An antibody that binds across exposed strands and loops has a chemical problem to solve. Backbone groups, charged side chains and nonpolar patches lie side by side, and each polar group stripped of water needs a new partner. The site considered here, on an MPN domain-containing protein from Methanothermobacter, presents such a mixture.

Target sequence: MYPMGLVEKIFALAGFKPVRRVVVDSEVMDEVLEIARRSHPHEFAALLEGRQEGEVLHVTGLIFLPSETSDEGAVMDVLMLPPFTGAVGSVHSHPGPVNLPSAADLHFFSKNGLFHLIIAHPYTMETVAAYTRNGDPVDFEVVP

Starting antibody Fv: VH: QITLKESGPTLVKPTQTLTLTCTVSGFSVTVRAVHWIRQPPGKALEWLGVIFQAAVTIYNAAFMSRLTITKDNSKNQVVLTMNNMDPVDTATYYCARGIGWTGIFEYWGQGTLVTVSS VL: DIQMTQSPSSLSASVGDRVTITCKASQDIDDFLAWYQQKPGKAPKLLIYDASTRQTGVPDRFSGSGYGTDFTFTISSLQPEDIATYFCQQGDESPYTFGQGTKLEIK

Backbone model:
Amino acid sequence: MYPMGLVEKIFALAGFKPVRRVVVDSEVMDEVLEIARRSHPHEFAALLEGRQEGEVLHVTGLIFLPSETSDEGAVMDVLMLPPFTGAVGSVHSHPGPVNLPSAADLHFFSKNGLFHLIIAHPYTMETVAAYTRNGDPVDFEVVP
Amino acid sequence: QITLKESGPTLVKPTQTLTLTCTVSGFSVTVRAVHWIRQPPGKALEWLGVIFQAAVTIYNAAFMSRLTITKDNSKNQVVLTMNNMDPVDTATYYCARGIGWTGIFEYWGQGTLVTVSS
Amino acid sequence: DIQMTQSPSSLSASVGDRVTITCKASQDIDDFLAWYQQKPGKAPKLLIYDASTRQTGVPDRFSGSGYGTDFTFTISSLQPEDIATYFCQQGDESPYTFGQGTKLEIK
């Protein structure tokens, strides 16, 4: 049996063992979509909590940030926080229909985990886009 | 249980536009990406592009001036449009779904042969 | 674009023989490599992904190895139903590219 520290250590070594699949709990997806809708037209941001087991990254929760976020700055507010050791990525919403990352988003992604979600208006599964650390579009699965 | 099926014309004249439809069953195009790949007779497979669940697309640069991939979420379909067809575009066209995000394809449609000739 | 060079282009072997096919990538692709079997008129069938992982339901006579640029696919004991074309594919970066294939025939 691996101790929890070893599991986190394997996860922290994700840069040495590539992620090949991402699985997101349906509870997490439902929650981020609901928060995005309720926050509209303000952007919301959160960190994604999860772990990597082998080549699969499993997103199991959210880490909510202290925020006075406006519709213009949610990702920049995250950049002012100390790194979370349990975070595997991020999620934020766009009040418009565009789910492409800005330059600020790309900079943040490069420094803050493996897996990043952008949720554009009207905040449905159809408007969720996922990106790697490098800003490349990626596929993912949602599981119960 | 997962299936993909290509449909559309089997004969296209040079300069015409090809439109192919991939009908997906066993998963939703709103939750997984779908790729298009073709195989000219007797030649290697060629990857054309991908559409992700949020309709973000990536195209092979060799085809991107003539290629559009779109989807219809209500019909669970992905549509390939390729303009200005030429006899060299004669191929079997496949839609496929990958394993994770590595671009390796686990599920393939049966393919549809498109012939481009006068 | 990453070029995939496969050899040999064709191969003839007897039932029971060990068959080896090689694939070389024009740049380091770690282990993001797949091997497919394709029979005439059929879609490709994934046999091996991530260089060495067998897809579910694939017999254990099929194996793969390699890392970086040089990859090997092996059939340990050729069976009559293994007549097909075999090809490699890199899944590391778009455009995803395929080898030209190796046509395998039984003597």
């Amino acid at each position: 049996m691996y101790p929890m520290g070893l599991v986190e250590k394997i996860f922290a070594l994700a840069g040495f063992k590539p992620v090949r699949r991402v699985v997101v709990d349906s509870e997490v997806m439902d929650e981020v979509l609901e928060i995005a809708r309720r926050s509209h037209p303000h952007e919301f941001a959160a960190l994604l909590e999860g772990r990597q087991e082998g080549e699969v990254l499993h997103v199991t929760g959210l880490i909510f940030l202290p925020s006075e976020t406006s519709d213009e700055g949610a990702v920049m507010d995250v950049l002012m926080l100390p790194p979370f050791t349990g975070a595997v990525g991020s999620v934020h919403s766009h009040p418009g229909p565009v789910n492409l990352p800005s330059a600020a988003d790309l900079h943040f992604f490069s420094k803050n985990g493996l897996f990043h979600l952008i949720i554009a208006h009207p905040y449905t599964m159809e408007t969720v886009a996922a990106y790697t650390r490098n800003g490349d579009p990626v596929d993912f699965e949602v599981v119960p | 249980q997962i299936t993909l099926k290509e449909s559309g014309p089997t004969l296209v004249k040079p300069t015409q536009t090809l439109t192919l439809t991939c009908t997906v069953s066993g998963f939703s195009v709103t939750v997984r990406a779908v790729h298009w790949i073709r195989q000219p007779p007797g030649k290697a497979l060629e990857w054309l592009g991908v559409i992700f669940q949020a309709a973000v697309t990536i195209y092979n640069a060799a085809f991107m001036s003539r290629l559009t991939i779109t989807k219809d979420n209500s019909k669970n379909q992905v549509v390939l449009t390729m303009n200005n067809m030429d006899p060299v575009d004669t191929a079997t066209y496949y839609c496929a779904r990958g394993i994770g995000w590595t671009g390796i394809f686990e599920y393939w449609g049966q393919g549809t042969l498109v012939t481009v000739s006068s | 674009d990453i070029q995939m060079t496969q050899s040999p282009s064709s191969l003839s072997a007897s039932v029971g023989d060990r068959v080896t096919i090689t694939c070389k990538a024009s740049q380091d692709i770690d282990d993001f490599l797949a091997w497919y079997q394709q029979k005439p008129g059929k879609a490709p069938k994934l046999l091996i992904y991530d260089a060495s992982t067998r897809q579910t339901g694939v017999p254990d006579r099929f194996s793969g190895s390699g890392y970086g640029t040089d990859f090997t696919f092996t059939i340990s004991s050729l069976q009559p139903e293994d007549i097909a074309t075999y090809f490699c594919q890199q899944g590391d970066e778009s455009p995803y590219t395929f080898g030209q294939g190796t046509k395998l025939e039984i003597k």

H: and L: mark residues of the antibody's heavy and light chains, and unprefixed residues belong to the target. Numbering is sequential along each chain. All complexes are computer models, and the binding outcomes are predicted from them rather than measured.

In the starting model, the first two heavy-chain loops, CDR-H1 and CDR-H2, lie against the stretch from P137 to E141, while CDR-H3 and the light chain gather around R20. Each design adds a mutation to the template, meaning the best design so far, and is compared with it.

## Design 1: H:W101F

H:W101F, in CDR-H3, is predicted to diminish binding. The tryptophan rests against V19, R20, V22, F115, T132 and V138 and hydrogen bonds to the backbone of V19. Phenylalanine is smaller and has no ring NH to donate, which may explain the loss, although the mutant cannot be placed reliably on the target.

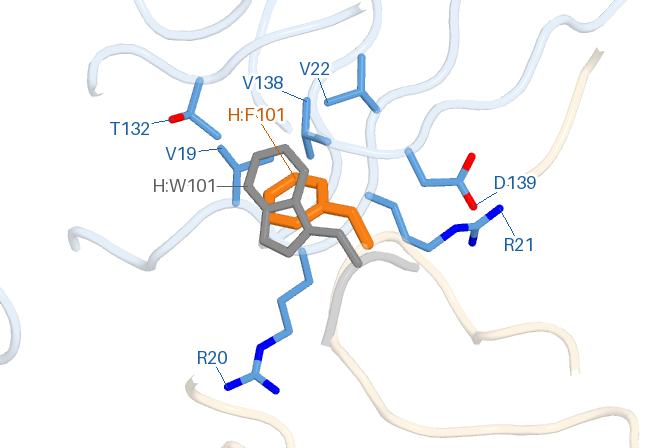
H:W101F near V19, R20, V22 and V138, with the old side chain gray, the new one orange and target residues blue. Each close-up shows one of several predicted models, with close polar atoms joined by dashes; the text counts only contacts that most of the models share.

## Design 2: H:I58K

With H:I58K in CDR-H2, the antibody is predicted to bind more tightly, and this design becomes the template. Isoleucine lies against P137, whereas lysine only grazes D136. A positive charge may suit this acidic neighborhood, but so slight a contact does not fully explain the gain.

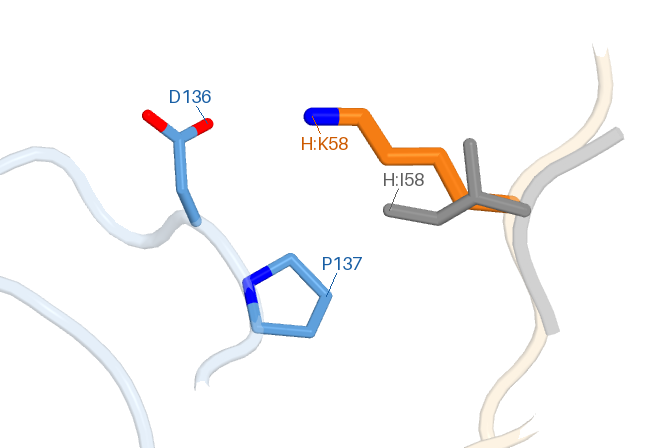
H:I58K beside D136 and P137.

## Design 3: H:T30Y

The CDR-H1 mutation H:T30Y is predicted to diminish binding. Threonine contacts E126, while tyrosine meets M125 instead. Elsewhere, H:Q53 loses its hydrogen bonds to D139 and the F140 backbone, and H:W101 switches its hydrogen bond from the backbone of V19 to that of D139. The large ring seems to shift the antibody at the expense of other contacts.

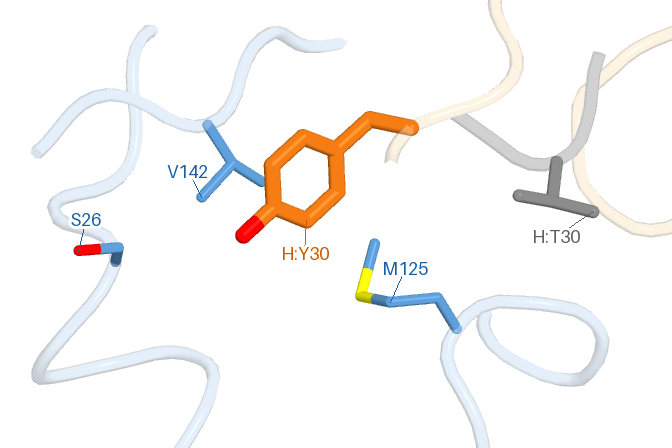
H:T30Y near M125 and V142, with the old binder laid onto the new pose.

## Design 4: H:F52I

The design carrying H:F52I is predicted to bind far more weakly. In CDR-H2, phenylalanine spans P137, V138 and D139, but isoleucine reaches only P137 and V138. D139 also loses its packing with H:R32 and H:A33 and its hydrogen bond with H:Q53. New contacts with Y131, P18 and D136 do not compensate, suggesting that the flat ring helps seat the loops around D139.

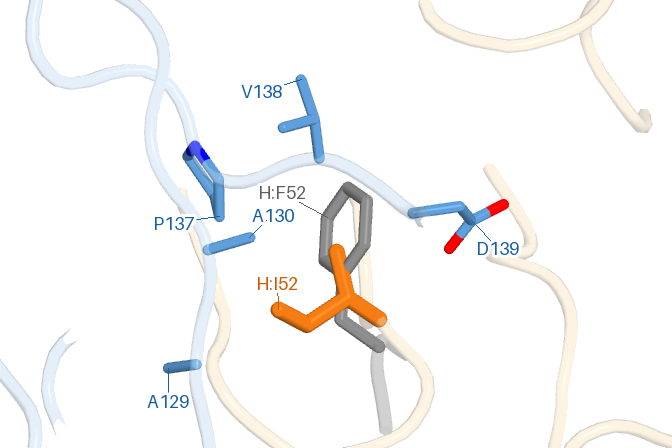
H:F52I alongside P137, V138 and D139.

## Design 5: H:R32N

H:R32N is predicted to diminish binding sharply. This CDR-H1 arginine packs against D139 and E141 and forms salt bridges with both. No dependable arrangement emerges for the mutant, but a short, neutral asparagine presumably supplies neither the reach nor the charge that these carboxylates favor.

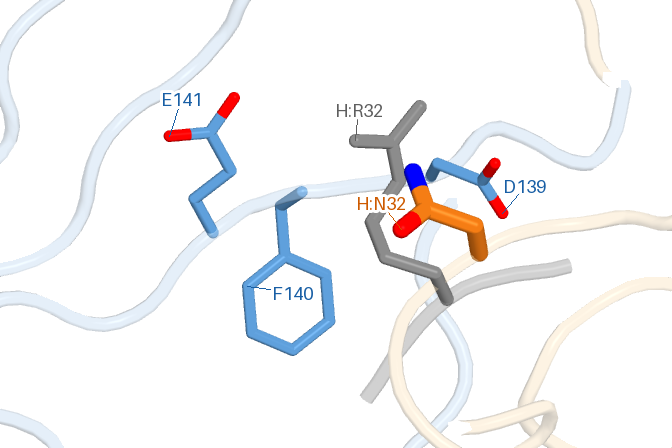
H:R32N with D139, F140 and E141.

## Design 6: H:K58H

After H:K58H, the antibody is predicted to bind much more weakly. Lysine's glancing contact with D136 gives way to no persistent contact at all. Histidine is shorter and mostly uncharged at neutral pH, so electrostatic attraction may be lost, though the contacts leave the size of the effect unexplained.

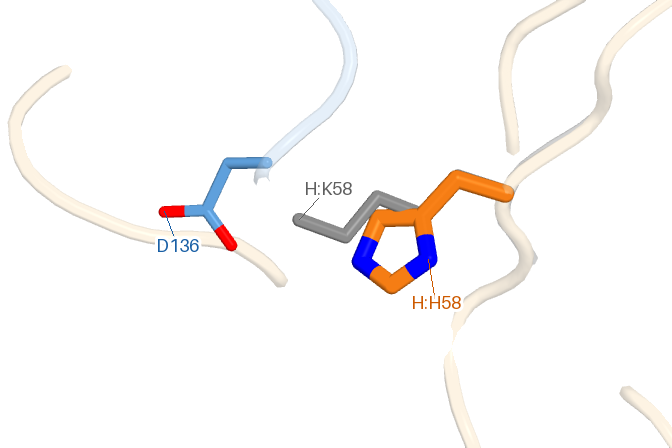
H:K58H near D136.

## Design 7: H:A54M

Lengthening a CDR-H2 side chain through H:A54M is predicted to diminish binding greatly. In the template, the alanine already touches T127, V128 and A129, where a target loop runs into a strand. Methionine probably finds too little room there, although its modelled complex is too uncertain to show a specific clash.

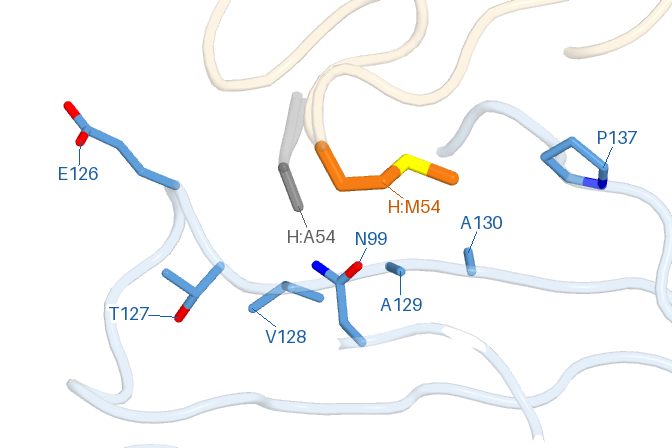
H:A54M beside N99, T127, V128 and A129.

## Design 8: L:D50T

L:D50T, in CDR-L2, is predicted to leave binding about the same, and the template is retained. Aspartate forms a salt bridge with R20 but also sits near the like charge of E55. Threonine still packs against R20 while giving up both the attraction and the repulsion, which may roughly cancel. H:W101 also loses its hydrogen bond to V19, without evident net cost.

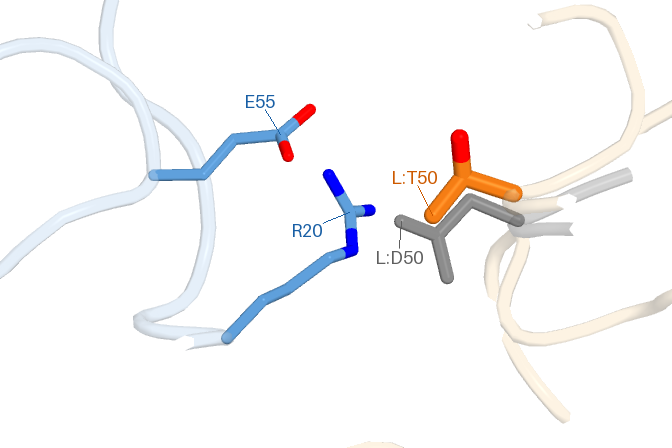
L:D50T with R20 and E55.

## Design 9: H:Q53Y

The H:Q53Y design is predicted to bind far more weakly. This CDR-H2 glutamine lies against F140 and hydrogen bonds to D139 and the F140 backbone. The tyrosine variant has no trustworthy placement, but a rigid phenol seems unlikely to reproduce the donor and acceptor geometry of the amide.

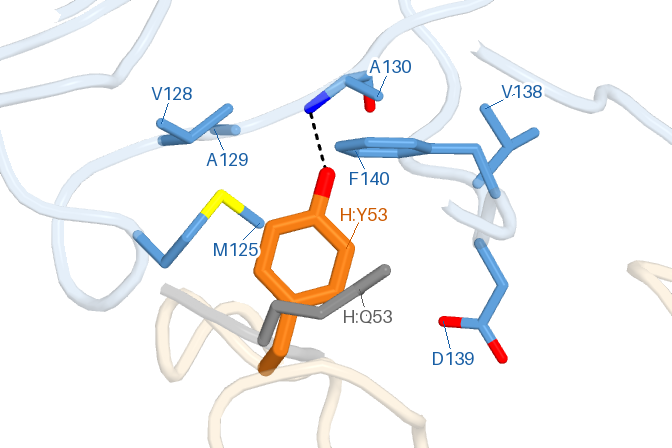
H:Q53Y near V138, D139 and F140.

## Design 10: H:R32Y

H:R32Y is predicted to diminish binding. Tyrosine keeps arginine's packing against E141 but cannot form its salt bridges. H:A33 loses contact with D139 and H:Q53 loses its hydrogen bonds, although H:W101 gains one to the D139 backbone. Bulk alone appears to be a poor substitute for positive charge here.

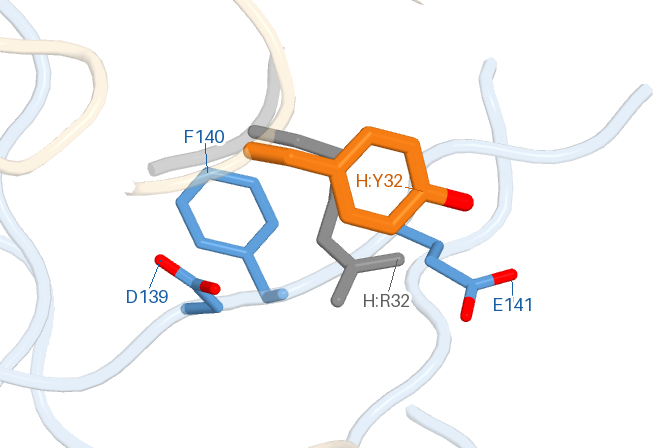
H:R32Y beside D139, F140 and E141.

## Design 11: L:D50E

With L:D50E, the antibody is predicted to bind more weakly. Like aspartate, glutamate packs against R20, forms a salt bridge with it and lies near E55, so the contacts do not explain the difference. Since the compact threonine is tolerated, the cost may lie in accommodating a longer, more flexible side chain.

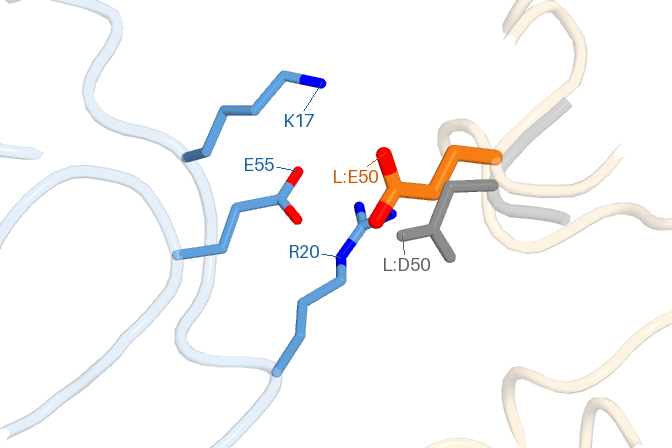
L:D50E among K17, R20 and E55.

## Design 12: H:Q53S

Shortening the side chain with H:Q53S is predicted to diminish binding severely. The mutant's position on the target is uncertain, but serine is probably too short to bridge D139 and the F140 backbone as glutamine does. Together with the tyrosine result, this points to a need for both the length and the amide of glutamine.

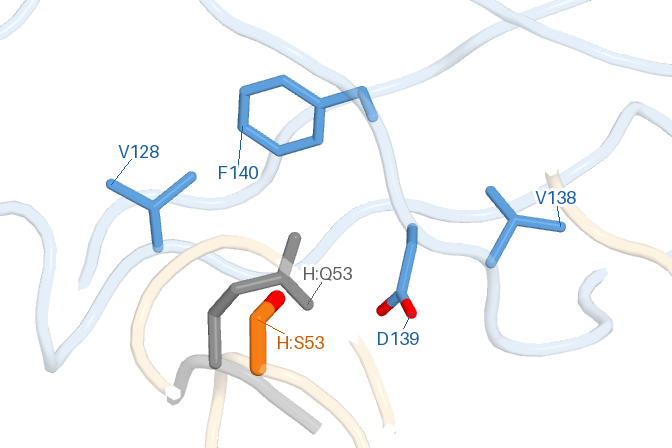
H:Q53S with V128, V138, D139 and F140.

## Design 13: L:D28F

Predicted binding is essentially unchanged by L:D28F in CDR-L1, and the mutation is not carried forward. Aspartate forms a salt bridge with K9, whereas phenylalanine packs against the same lysine. The exchange may be an even one, or this contact may contribute little in either form.

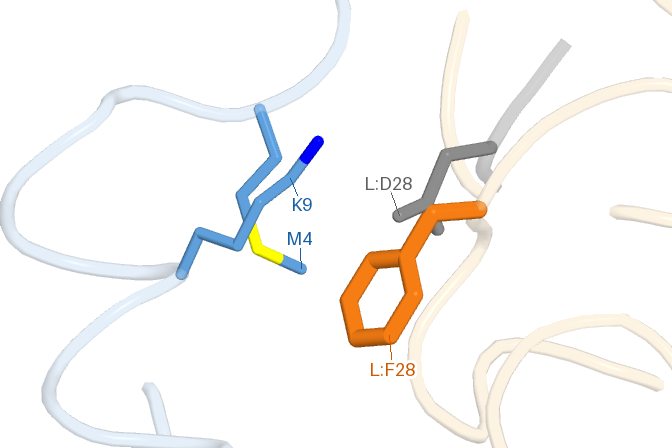
L:D28F near M4 and K9.

## Design 14: L:F32D

The design with L:F32D, also in CDR-L1, is predicted to bind much more weakly. Phenylalanine's packing against P18 and R20 is replaced by a salt bridge to R20, while H:Q53 and H:W101 lose hydrogen bonds to the backbones of F140 and V19, respectively. R20 already pairs with L:D31 and L:D50, so another carboxylate probably adds less than the aromatic surface it replaces.

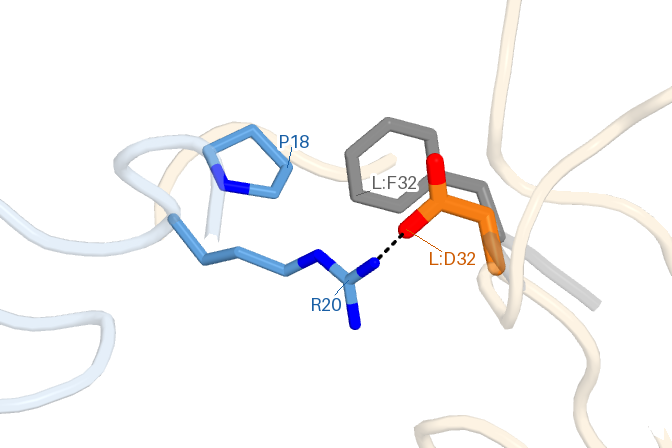
L:F32D beside P18 and R20.

## Design 15: H:A54G

H:A54G is predicted to boost binding greatly, and it joins H:I58K in the template. Alanine's packing against T127, V128 and A129 gives way to hydrogen bonds from the glycine backbone to N99 and to the backbone of V128. Removing the methyl group apparently lets the loop approach or bend enough to pair with the strand, a reading that also fits the poor result with methionine.

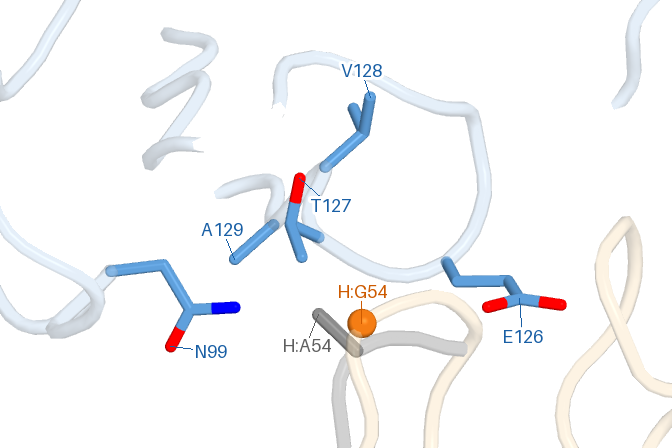
H:A54G with N99, T127, V128 and A129.

## Design 16: H:R32S

On the new template, H:R32S is predicted to diminish binding. Arginine here contacts D139 and E141, with a salt bridge to D139, which serine merely brushes. H:A33 loses its packing against D139, and H:W101 trades its hydrogen bond to V19 for one to the D139 backbone. As with asparagine and tyrosine, the likely cause is the loss of a long, positive side chain.

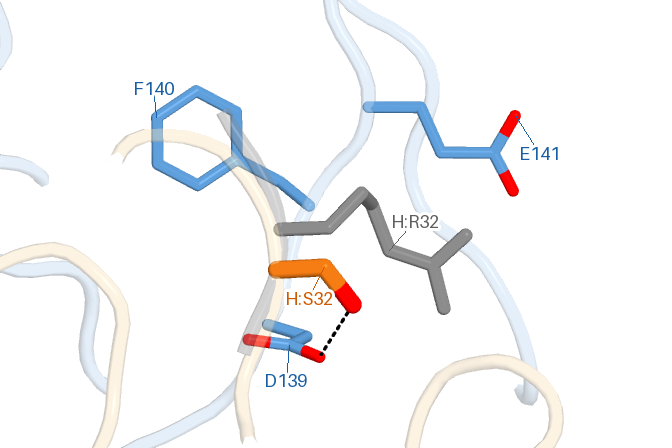
H:R32S near D139, F140 and E141.

## Design 17: H:V31Y

With H:V31Y in CDR-H1, the antibody is predicted to bind more tightly, and the mutation is kept. Valine only skims M125, D139 and F140. Tyrosine settles against M125 and V142, and the neighboring H:T30 gains contact with M125. The larger ring seems to cover a nonpolar patch that valine can hardly reach.

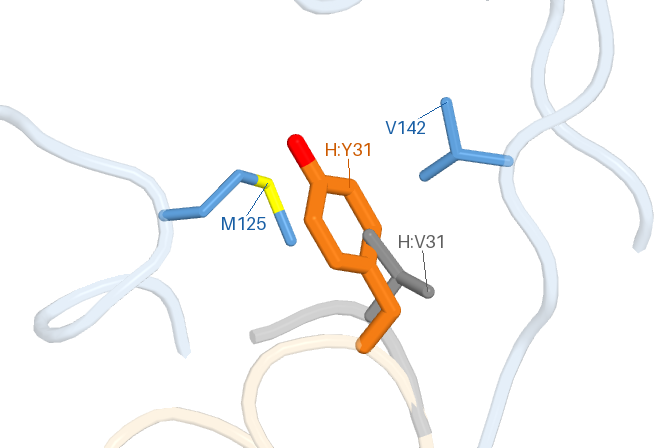
H:V31Y beside M125 and V142.

## What the target favors

The best design combines H:V31Y, H:A54G and H:I58K with an unchanged light chain. It is predicted to bind far more tightly than the starting antibody, and its interface is modelled with confidence.

Final sequence: VH: QITLKESGPTLVKPTQTLTLTCTVSGFSVTYRAVHWIRQPPGKALEWLGVIFQGAVTKYNAAFMSRLTITKDNSKNQVVLTMNNMDPVDTATYYCARGIGWTGIFEYWGQGTLVTVSS VL: DIQMTQSPSSLSASVGDRVTITCKASQDIDDFLAWYQQKPGKAPKLLIYDASTRQTGVPDRFSGSGYGTDFTFTISSLQPEDIATYFCQQGDESPYTFGQGTKLEIK

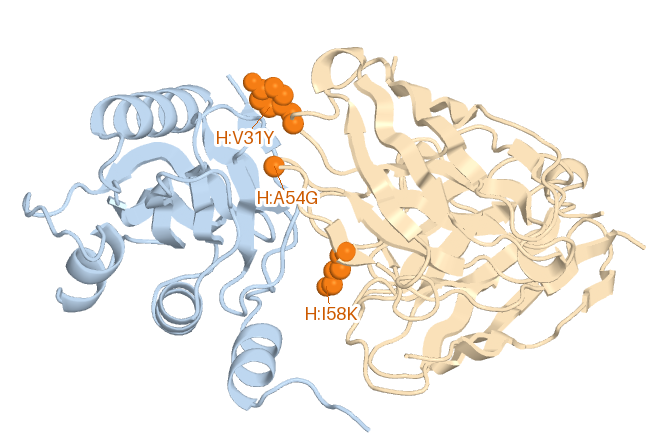
The whole final complex, with the target pale blue, the antibody pale orange and the side chains that differ from the start as orange spheres.

The predictions favor a heavy chain fitted closely to the stretch from P137 to E141. H:F52 supplies a flat aromatic surface, H:Q53 an amide that reaches D139 and the F140 backbone, and H:R32 a long, positive side chain beside the acidic residues. Around this core, the models prefer glycine at H:54 for backbone pairing with V128, tyrosine at H:31 to cover M125 and V142, and lysine at H:58, for less certain reasons.

Around R20, they favor tryptophan at H:101 for its broad packing and ring NH, and phenylalanine at L:32 to lie against the arginine. Individual salt bridges from the light chain appear less important, since L:50 tolerates threonine and L:28 tolerates phenylalanine.

The changes to avoid, by these predictions, are added bulk at H:30 or H:54, loss of positive charge at H:32 or H:58, replacement of the amide at H:53, glutamate at L:50, and smaller side chains in place of the aromatic residues at H:52, H:101 and L:32. A new contact appears most useful when it leaves the network around D139 and F140 intact.